# Recognition of a Paenibacillus XRE family regulator by an antibody Fv

A surface rich in charged and amide side chains is well served by water, and a binder must repay the cost of displacing it. This site on an XRE family transcriptional regulator from Paenibacillus posed that problem: a short loop between polar helices, with scattered nonpolar side chains.

Target sequence: MTRIQFRLVEARKKNGLTPNQVSEATGIDMRTLSGLEKGVLRPDPEKLSKLAKLYEVSVDWLRGHINNPKTTLSEDEKAAANAITSYDLAAFLEQPFEHNGKPLNREAKKKLYVMAQLLLDQDD

Starting Fv: VH: EVQLVESGGGLVQPGGSLRLSCAASGFTVSDYAIHWVRQAPGKGLEWVAAIHLKYRLIYYADSVKGRFTISADTSKNTAYLQMNSLRAEDTAVYYCSRFDNKGALDVWGQGTLVTVSS VL: DIQMTQSPSSLSASVGDRVTITCRASQDIDDELAWYQQKPGKAPKLLIYSATSLQSGVPSRFSGSRSGTDFTLTISSLQPEDFATYYCQQSYTNPLTFGQGTKVEIK

Co-folded model of the target and the binder:
């Protein structure tokens, strides 16, 4: 399980933020932020929520409970990807799918199927 | 592919004004902090100002605070440094640079020379 | 403001020498330090970020290290293209600050 201090540093840097910028944006003082990133301090739920919101990641990801830093799929997108992959490929290619009133050709259906599988398999 | 190009440098009298531009390509200016760093002839690097549009964060060095204004225009993918009440000590090559997602200034422009002289 | 005190201000070395440049922060900055190389008439180039991490495309003869508030840039075997001025820079707090630079010259 990835430790929270490493994910805090990763998320901050991926957003291009200095520690000072995070402190000003969240109200968390510099010493506390440094202690959280070093693993010397344990974040309370309020501080964790502020950092998660700022970094645009889930609290569960920061805690190491999931491998995707945020849900890259909405619930509708997950449902669509699951529905697509519930077919085997041969059966899927026979389905009469359309996009904007245009029938999907065989190659478009193959790409859609592969993309749906890849999106559902995007754990670290 | 990722590139910054400064423009707008020149000769200006003390007390005058000048606007520098920093045109970005290969990335969106609102996604990164853009910094201005200057270097007086024969001297070291001095940080001047920064803007991070996404987080609405703007910072200035004390030496320029109240005289310089940093801004950005997302429609032109360009950052700006408006320099007012210019002094001889503002004479320098001005670089713009991108603060990347590794926490460093990873991309620099070629620099534009500002000379403040009677 | 955090002062970055760089030493030496200049040094002379021969090709093949091991070169060490130090930078001391006036307070703790964690690992929020970068090293830059600048050649005359050119913009600075990033060498090291996060105190010890090598930027893509930078030769492995460059390395960074940290001991508390003391940071070191090492060039393990100096090459002709390494004669330049080197700067450290902290990004822990604003204003961002640079060391005064170290000029590395041919002996």
């Amino acid at each position: 399980m990835t430790r929270i201090q490493f994910r805090l540093v990763e998320a901050r840097k991926k957003n291009g933020l200095t520690p000072n910028q995070v402190s000003e944006a969240t109200g968390i003082d510099m010493r506390t932020l440094s202690g959280l990133e070093k693993g010397v301090l344990r974040p309370d739920p309020e501080k964790l929520s502020k950092l998660a919101k700022l970094y645009e990641v889930s609290v569960d990801w920061l805690r190491g409970h999931i491998n995707n830093p945020k849900t890259t799929l909405s619930e509708d997108e997950k449902a669509a990807a699951n529905a697509i992959t519930s077919y085997d490929l041969a059966a899927f290619l026979e389905q009469p799918f359309e996009h904007n009133g245009k029938p999907l050709n065989r190659e478009a259906k193959k790409k859609l199927y592969v993309m749906a599988q890849l999106l559902l398999d995007q754990d670290d | 592919e990722v590139q910054l190009v400064e423009s707008g440098g020149g000769l200006v009298q003390p007390g005058g004004s000048l606007r520098l531009s920093c045109a970005a390509s290969g990335f969106t200016v609102s996604d990164y902090a853009i910094h201005w760093v200057r270097q007086a002839p024969g001297k070291g690097l001095e940080w001047v100002a920064a803007i991070h549009l996404k987080y609405r964060l703007i910072y200035y060095a004390d030496s320029v605070k109240g005289r310089f204004t940093i801004s950005a225009d997302t429609s032109k993918n360009t950052a700006y440094l408006q320099m007012n009440s210019l002094r001889a000590e503002d004479t320098a090559v001005y670089y713009c640079s991108r603060f990347d997602n590794k926490g460093a200034l990873d991309v620099w422009g070629q620099g534009t020379l500002v000379t403040v002289s009677s | 403001d955090i002062q970055m005190t760089q030493s030496p201000s200049s040094l002379s070395a021969s090709v093949g020498d091991r070169v060490t440049i130090t930078c001391r922060a006036s307070q703790d900055i964690d690992d929020e330090l970068a090293w830059y190389q600048q050649k005359p008439g050119k913009a600075p180039k990033l060498l090291i970020y996060s105190a010890t991490s090598l930027q893509s495309g930078v030769p492995s003869r460059f390395s960074g290290s940290r001991s508390g508030t003391d940071f070191t840039l090492t060039i393990s075997s100096l090459q002709p293209e390494d004669f330049a001025t080197y700067y450290c820079q902290q990004s822990y707090t604003n204003p961002l600050t640079f060391g005064q630079g170290t000029k590395v010259e041919i002996k």

All structures and effects were computed, not measured. Binder residues carry H: (heavy) or L: (light), target residues have no prefix, and numbering is sequential along each chain. Each mutant was made from, and compared with, the best design so far, called the incumbent.

Initially, the heavy chain lay along the G16–T18 loop and its flanks, while the light chain met P19, N20, M30 and the basic residues R12, K13 and K38.

## 1. H:Y55D + L:D31S + L:Y92E

This mutant was predicted to be a far worse binder than the starting design. H:Y55 had hydrogen-bonded to N15 and rested against N15, L17 and L54, while L:Y92 had covered P19 and M30. L:D31 had no stable contact. No reliable pose emerged, but placing carboxylates against nonpolar patches was a plausible cost.

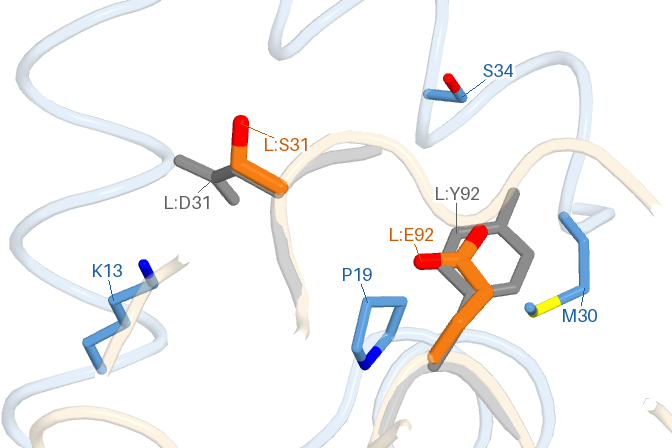
L:Y92E and L:D31S are overlaid on the earlier pose near K13, P19, M30 and S34, with old side chains gray, new ones orange and target residues blue. In every panel, a dashed line is a polar contact in that particular model; the text counts only contacts that most of the models share.

## 2. L:Y92F + L:N94Y

Introducing L:Y92F + L:N94Y lowered predicted affinity. The first mutation removed a hydroxyl from the ring over P19 and M30; the second put a bulky ring where asparagine had hydrogen-bonded to N20. The new complex was uncertain, and neither change could be blamed alone.

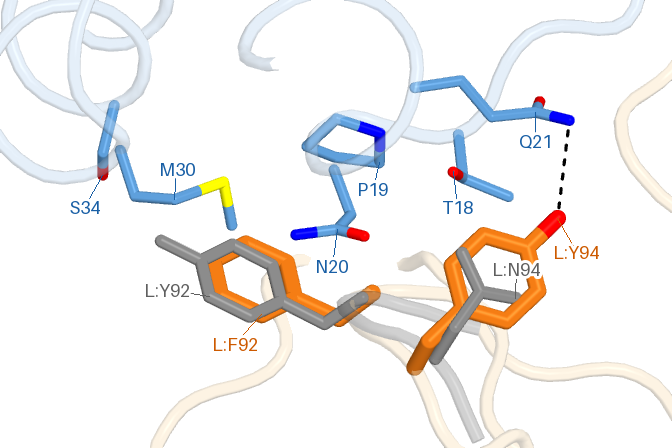
L:Y92F and L:N94Y are shown with T18, P19, N20, Q21 and M30.

## 3. H:Y55F

H:Y55F was predicted to leave affinity about unchanged. Phenylalanine gave up the hydrogen bond to N15 but still lay against N15, L17 and L54, suggesting that the hydroxyl contributed little. The incumbent kept its tyrosine.

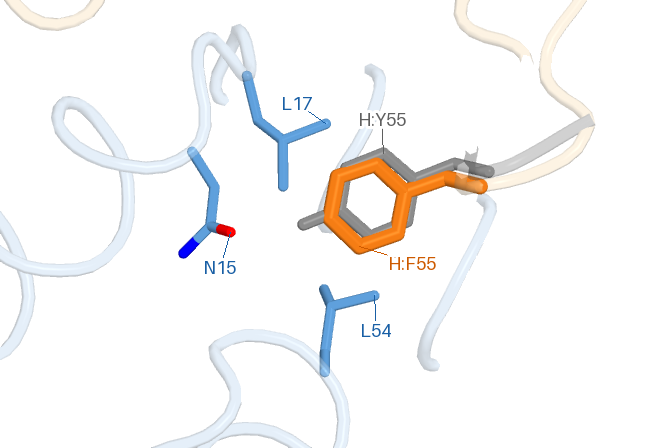
H:Y55F is shown with N15, L17 and L54.

## 4. H:H52E + H:N101T

With H:H52E + H:N101T applied, modelled binding was greatly reduced. H:H52 had hydrogen-bonded to the N15 backbone, and H:N101 had leaned on K14. The mutant could not be placed with confidence, so disruption of either contact remained conjecture.

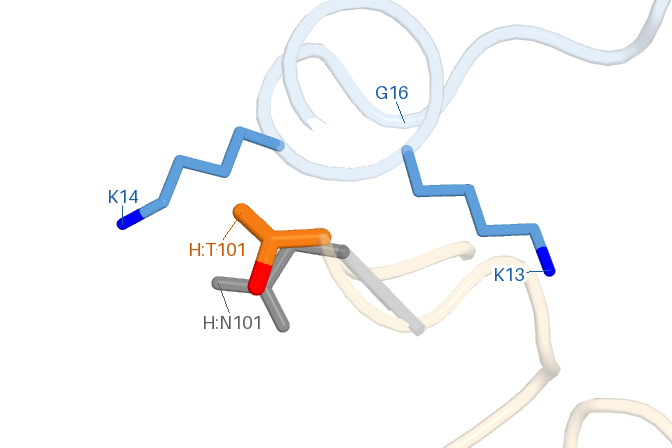
H:N101T appears beside K13, K14 and G16.

## 5. H:H52Y

H:H52Y improved predicted binding. Tyrosine preserved the hydrogen bond to the N15 backbone and added packing against L17, although H:Y55 lost its packing on N15 in this model. The larger ring probably helped by covering nonpolar surface while still satisfying the backbone. The mutation was carried forward.

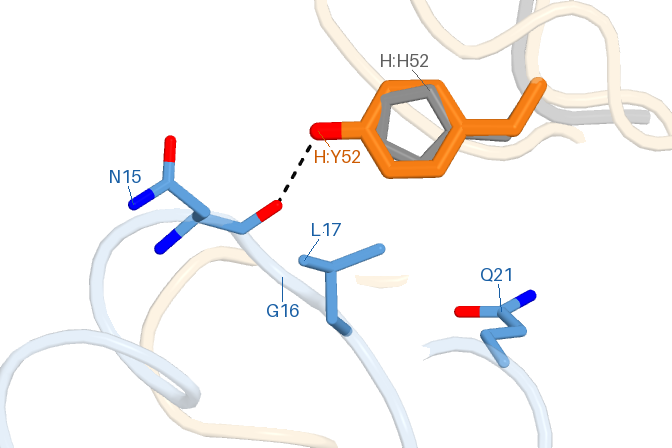
H:H52Y is shown with N15, G16, L17 and Q21.

## 6. L:S91T + L:Y92W

Computed binding with L:S91T + L:Y92W improved. Tryptophan retained the contacts with P19 and M30 and the backbone hydrogen bond to N20, and also reached R31. Residue L:91 only grazed T18 and P19, before and after. Elsewhere, the L:D28 salt bridge to K38 disappeared, as did a like-charge approach between L:D30 and E37. The broader indole was a plausible cause, but was not isolated. Both mutations entered the incumbent.

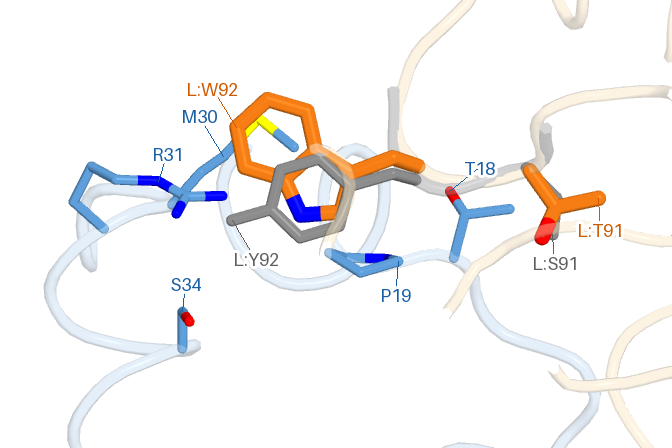
L:Y92W and L:S91T appear with T18, P19, M30 and R31.

## 7. H:Y55I + L:E32Y + L:W92Q

This mutant was modelled as a much poorer binder than the incumbent. It removed the aromatic rings facing L17 and L54 on one side and P19 and M30 on the other, along with the L:E32 carboxylate that had paired with R12 and K13. Any of these losses could have mattered, and no dependable structure distinguished them.

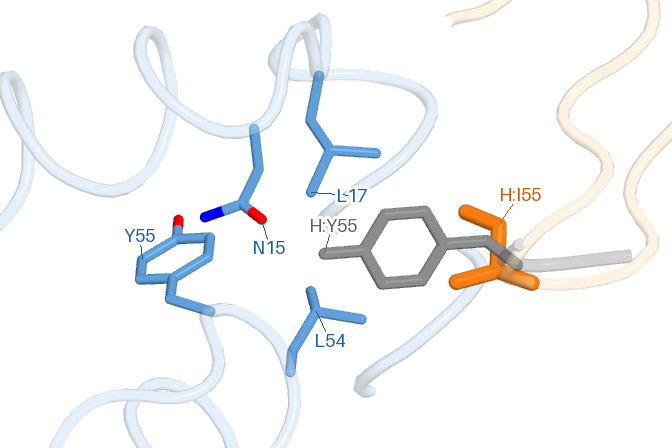
H:Y55I is overlaid on the earlier pose beside the target's N15, L17, L54 and Y55.

## 8. L:W92L

Introducing L:W92L sharply lowered expected affinity. Although the resulting pose was unresolved, the lone mutation tied the loss to this position. Leucine is hydrophobic too, so the surface across P19, M30 and R31 apparently called for something more, probably a broad, flat ring.

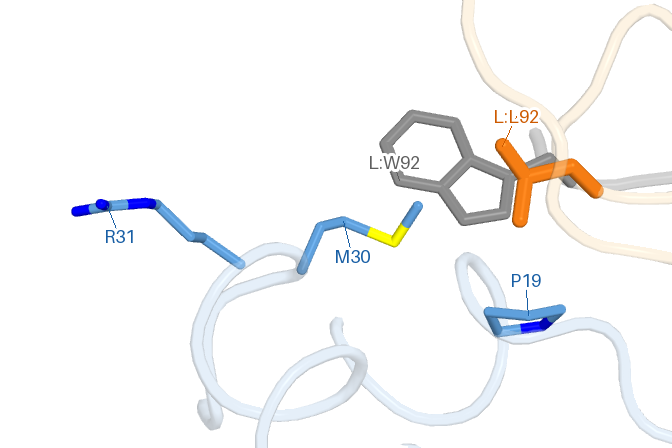
L:W92L is shown with P19, M30 and R31.

## 9. H:Y55W + H:F99H + H:N101D

Compared with the incumbent, this combination was predicted to reduce affinity greatly. It enlarged the ring against L17 and L54, made the ring over G16 and T18 smaller and more polar, and put an acid beside K14. Crowding or poorer loop coverage might have been responsible, but there was no trustworthy pose to inspect.

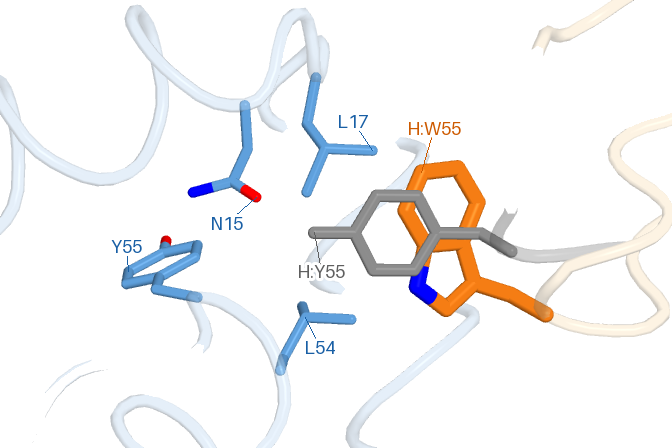
H:Y55W appears with the target's N15, L17, L54 and Y55.

## 10. H:Y52F + H:L57E + H:F99L

With these mutations applied, predicted binding was much weaker. H:Y52, which had bonded to the N15 backbone, lost its hydroxyl; H:L57, which had rested on Q21, became charged; and H:F99 lost its ring over G16 and T18. The binding geometry became uncertain, and the effects could not be separated.

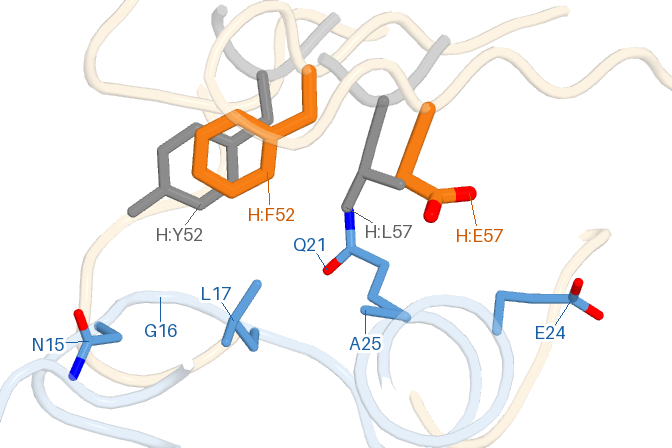
H:Y52F and H:L57E are shown with N15, L17, Q21 and E24.

## 11. H:Y55F + H:N101D + L:N94E

H:Y55F + H:N101D + L:N94E greatly improved modelled binding. Where L:N94 had hydrogen-bonded only to N20, the longer glutamate engaged T18, N20 and Q21. H:D101 still packed against K14, perhaps with favorable electrostatics, although no salt bridge appeared. H:F55 kept its packing while shedding hydrogen bonds to N15 and the L54 backbone. The glutamate network was the most visible gain, but no mutant tested it alone. All three mutations were carried forward.

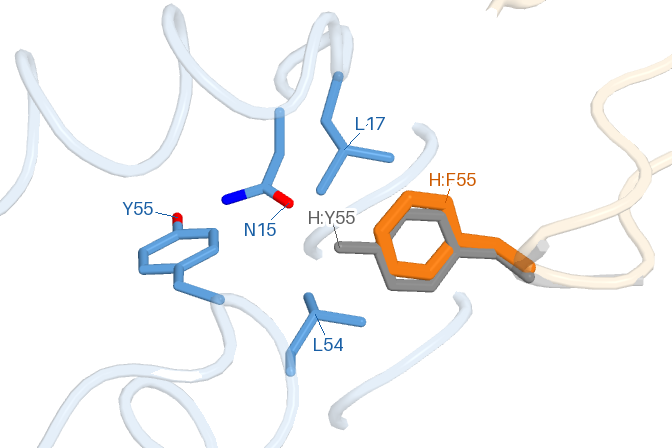
H:Y55F is shown with the target's N15, L17, L54 and Y55.

## 12. H:D100Y

Predicted binding with H:D100Y roughly held. Both side chains merely brushed K13 and G16, which probably explained the tolerance of so different a residue. The incumbent retained aspartate.

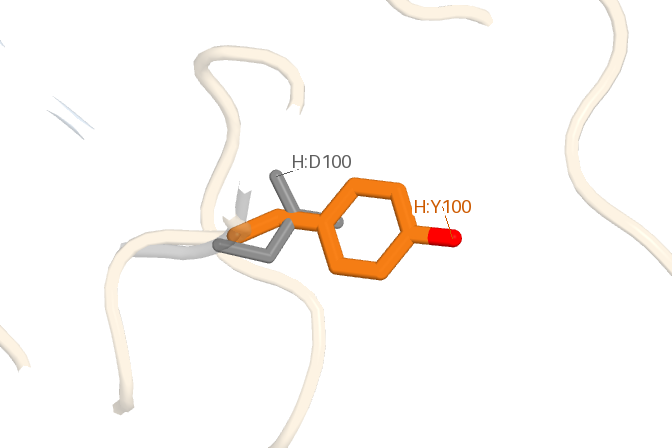
H:D100Y is shown with no target residue near enough to draw.

## 13. H:F55G + H:D101N + L:S50L

This mutant was computed to bind far worse than the incumbent. Glycine deleted the side chain against N15, L17 and L54, asparagine neutralized the charge beside K14, and leucine replaced the serine that had hydrogen-bonded to K13. Each was a possible liability, though no credible pose was obtained.

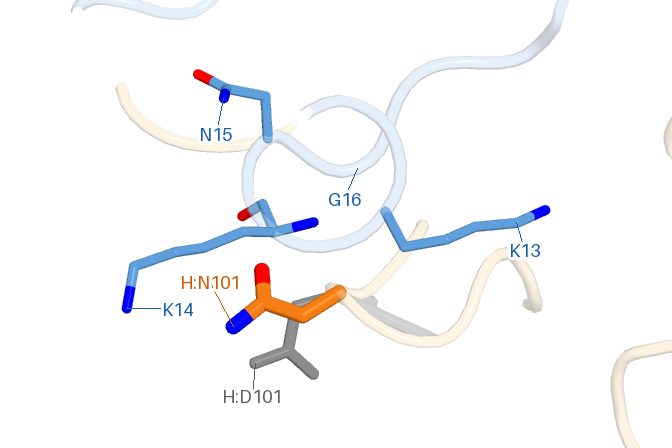
H:D101N appears with K13, K14, N15 and G16.

## 14. H:F55L + H:D100I + L:L96V

Introducing these mutations lowered predicted affinity steeply. H:L55 reached L54 but no longer N15 or L17, and L:V96 scarcely met T18, against which leucine had packed. Residue H:100 remained peripheral. The smaller side chains at H:55 and L:96 probably left the interface underfilled.

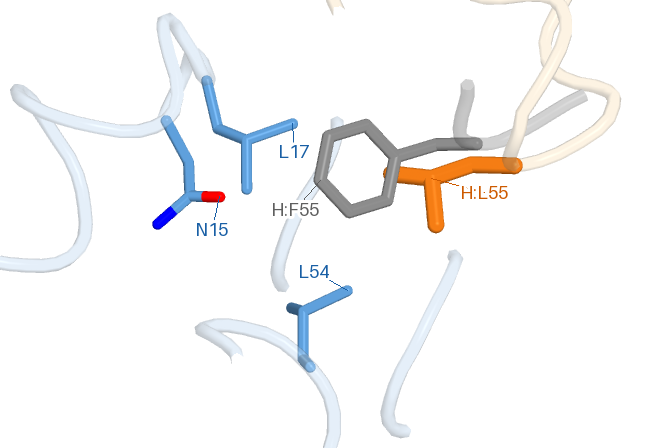
H:F55L is shown with N15, L17 and L54.

## The resulting design and the preferences of the site

Mutant 11 was the best overall and was predicted to bind far better than the start. It carried H:H52Y + H:Y55F + H:N101D + L:S91T + L:Y92W + L:N94E.

Final Fv: VH: EVQLVESGGGLVQPGGSLRLSCAASGFTVSDYAIHWVRQAPGKGLEWVAAIYLKFRLIYYADSVKGRFTISADTSKNTAYLQMNSLRAEDTAVYYCSRFDDKGALDVWGQGTLVTVSS VL: DIQMTQSPSSLSASVGDRVTITCRASQDIDDELAWYQQKPGKAPKLLIYSATSLQSGVPSRFSGSRSGTDFTLTISSLQPEDFATYYCQQTWTEPLTFGQGTKVEIK

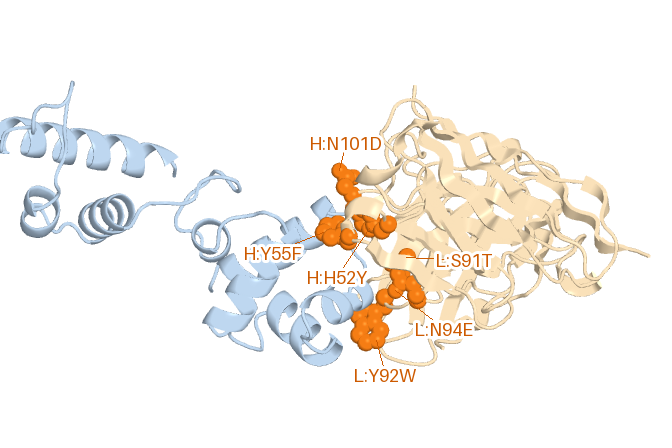
The final complex shows the target in pale blue, the binder in pale orange and the side chains changed from the start as orange spheres.

The predictions favored aromatic cover for the nonpolar patches: tyrosine at H:52, touching L17 while bonding to the N15 backbone; phenylalanine or tyrosine at H:55, against L17 and L54; and tryptophan at L:92, over P19 and M30. On evidence from combined mutations only, they also favored keeping H:F99 and L:L96 against T18.

Around this packing, the preferred design placed glutamate at L:94 for T18, N20 and Q21, aspartate at H:101 beside K14, and L:E32 and L:S50 toward the basic patch of R12 and K13. None of these was varied alone, and the salt bridges from H:K54 to E56 and L:D30 to K38 went untested.

The clearest change to avoid was leucine at L:92. Combinations that removed the ring at H:55 or L:92, or enlarged H:55 to tryptophan, were also disfavored, while a ring at the peripheral H:100 brought no predicted gain.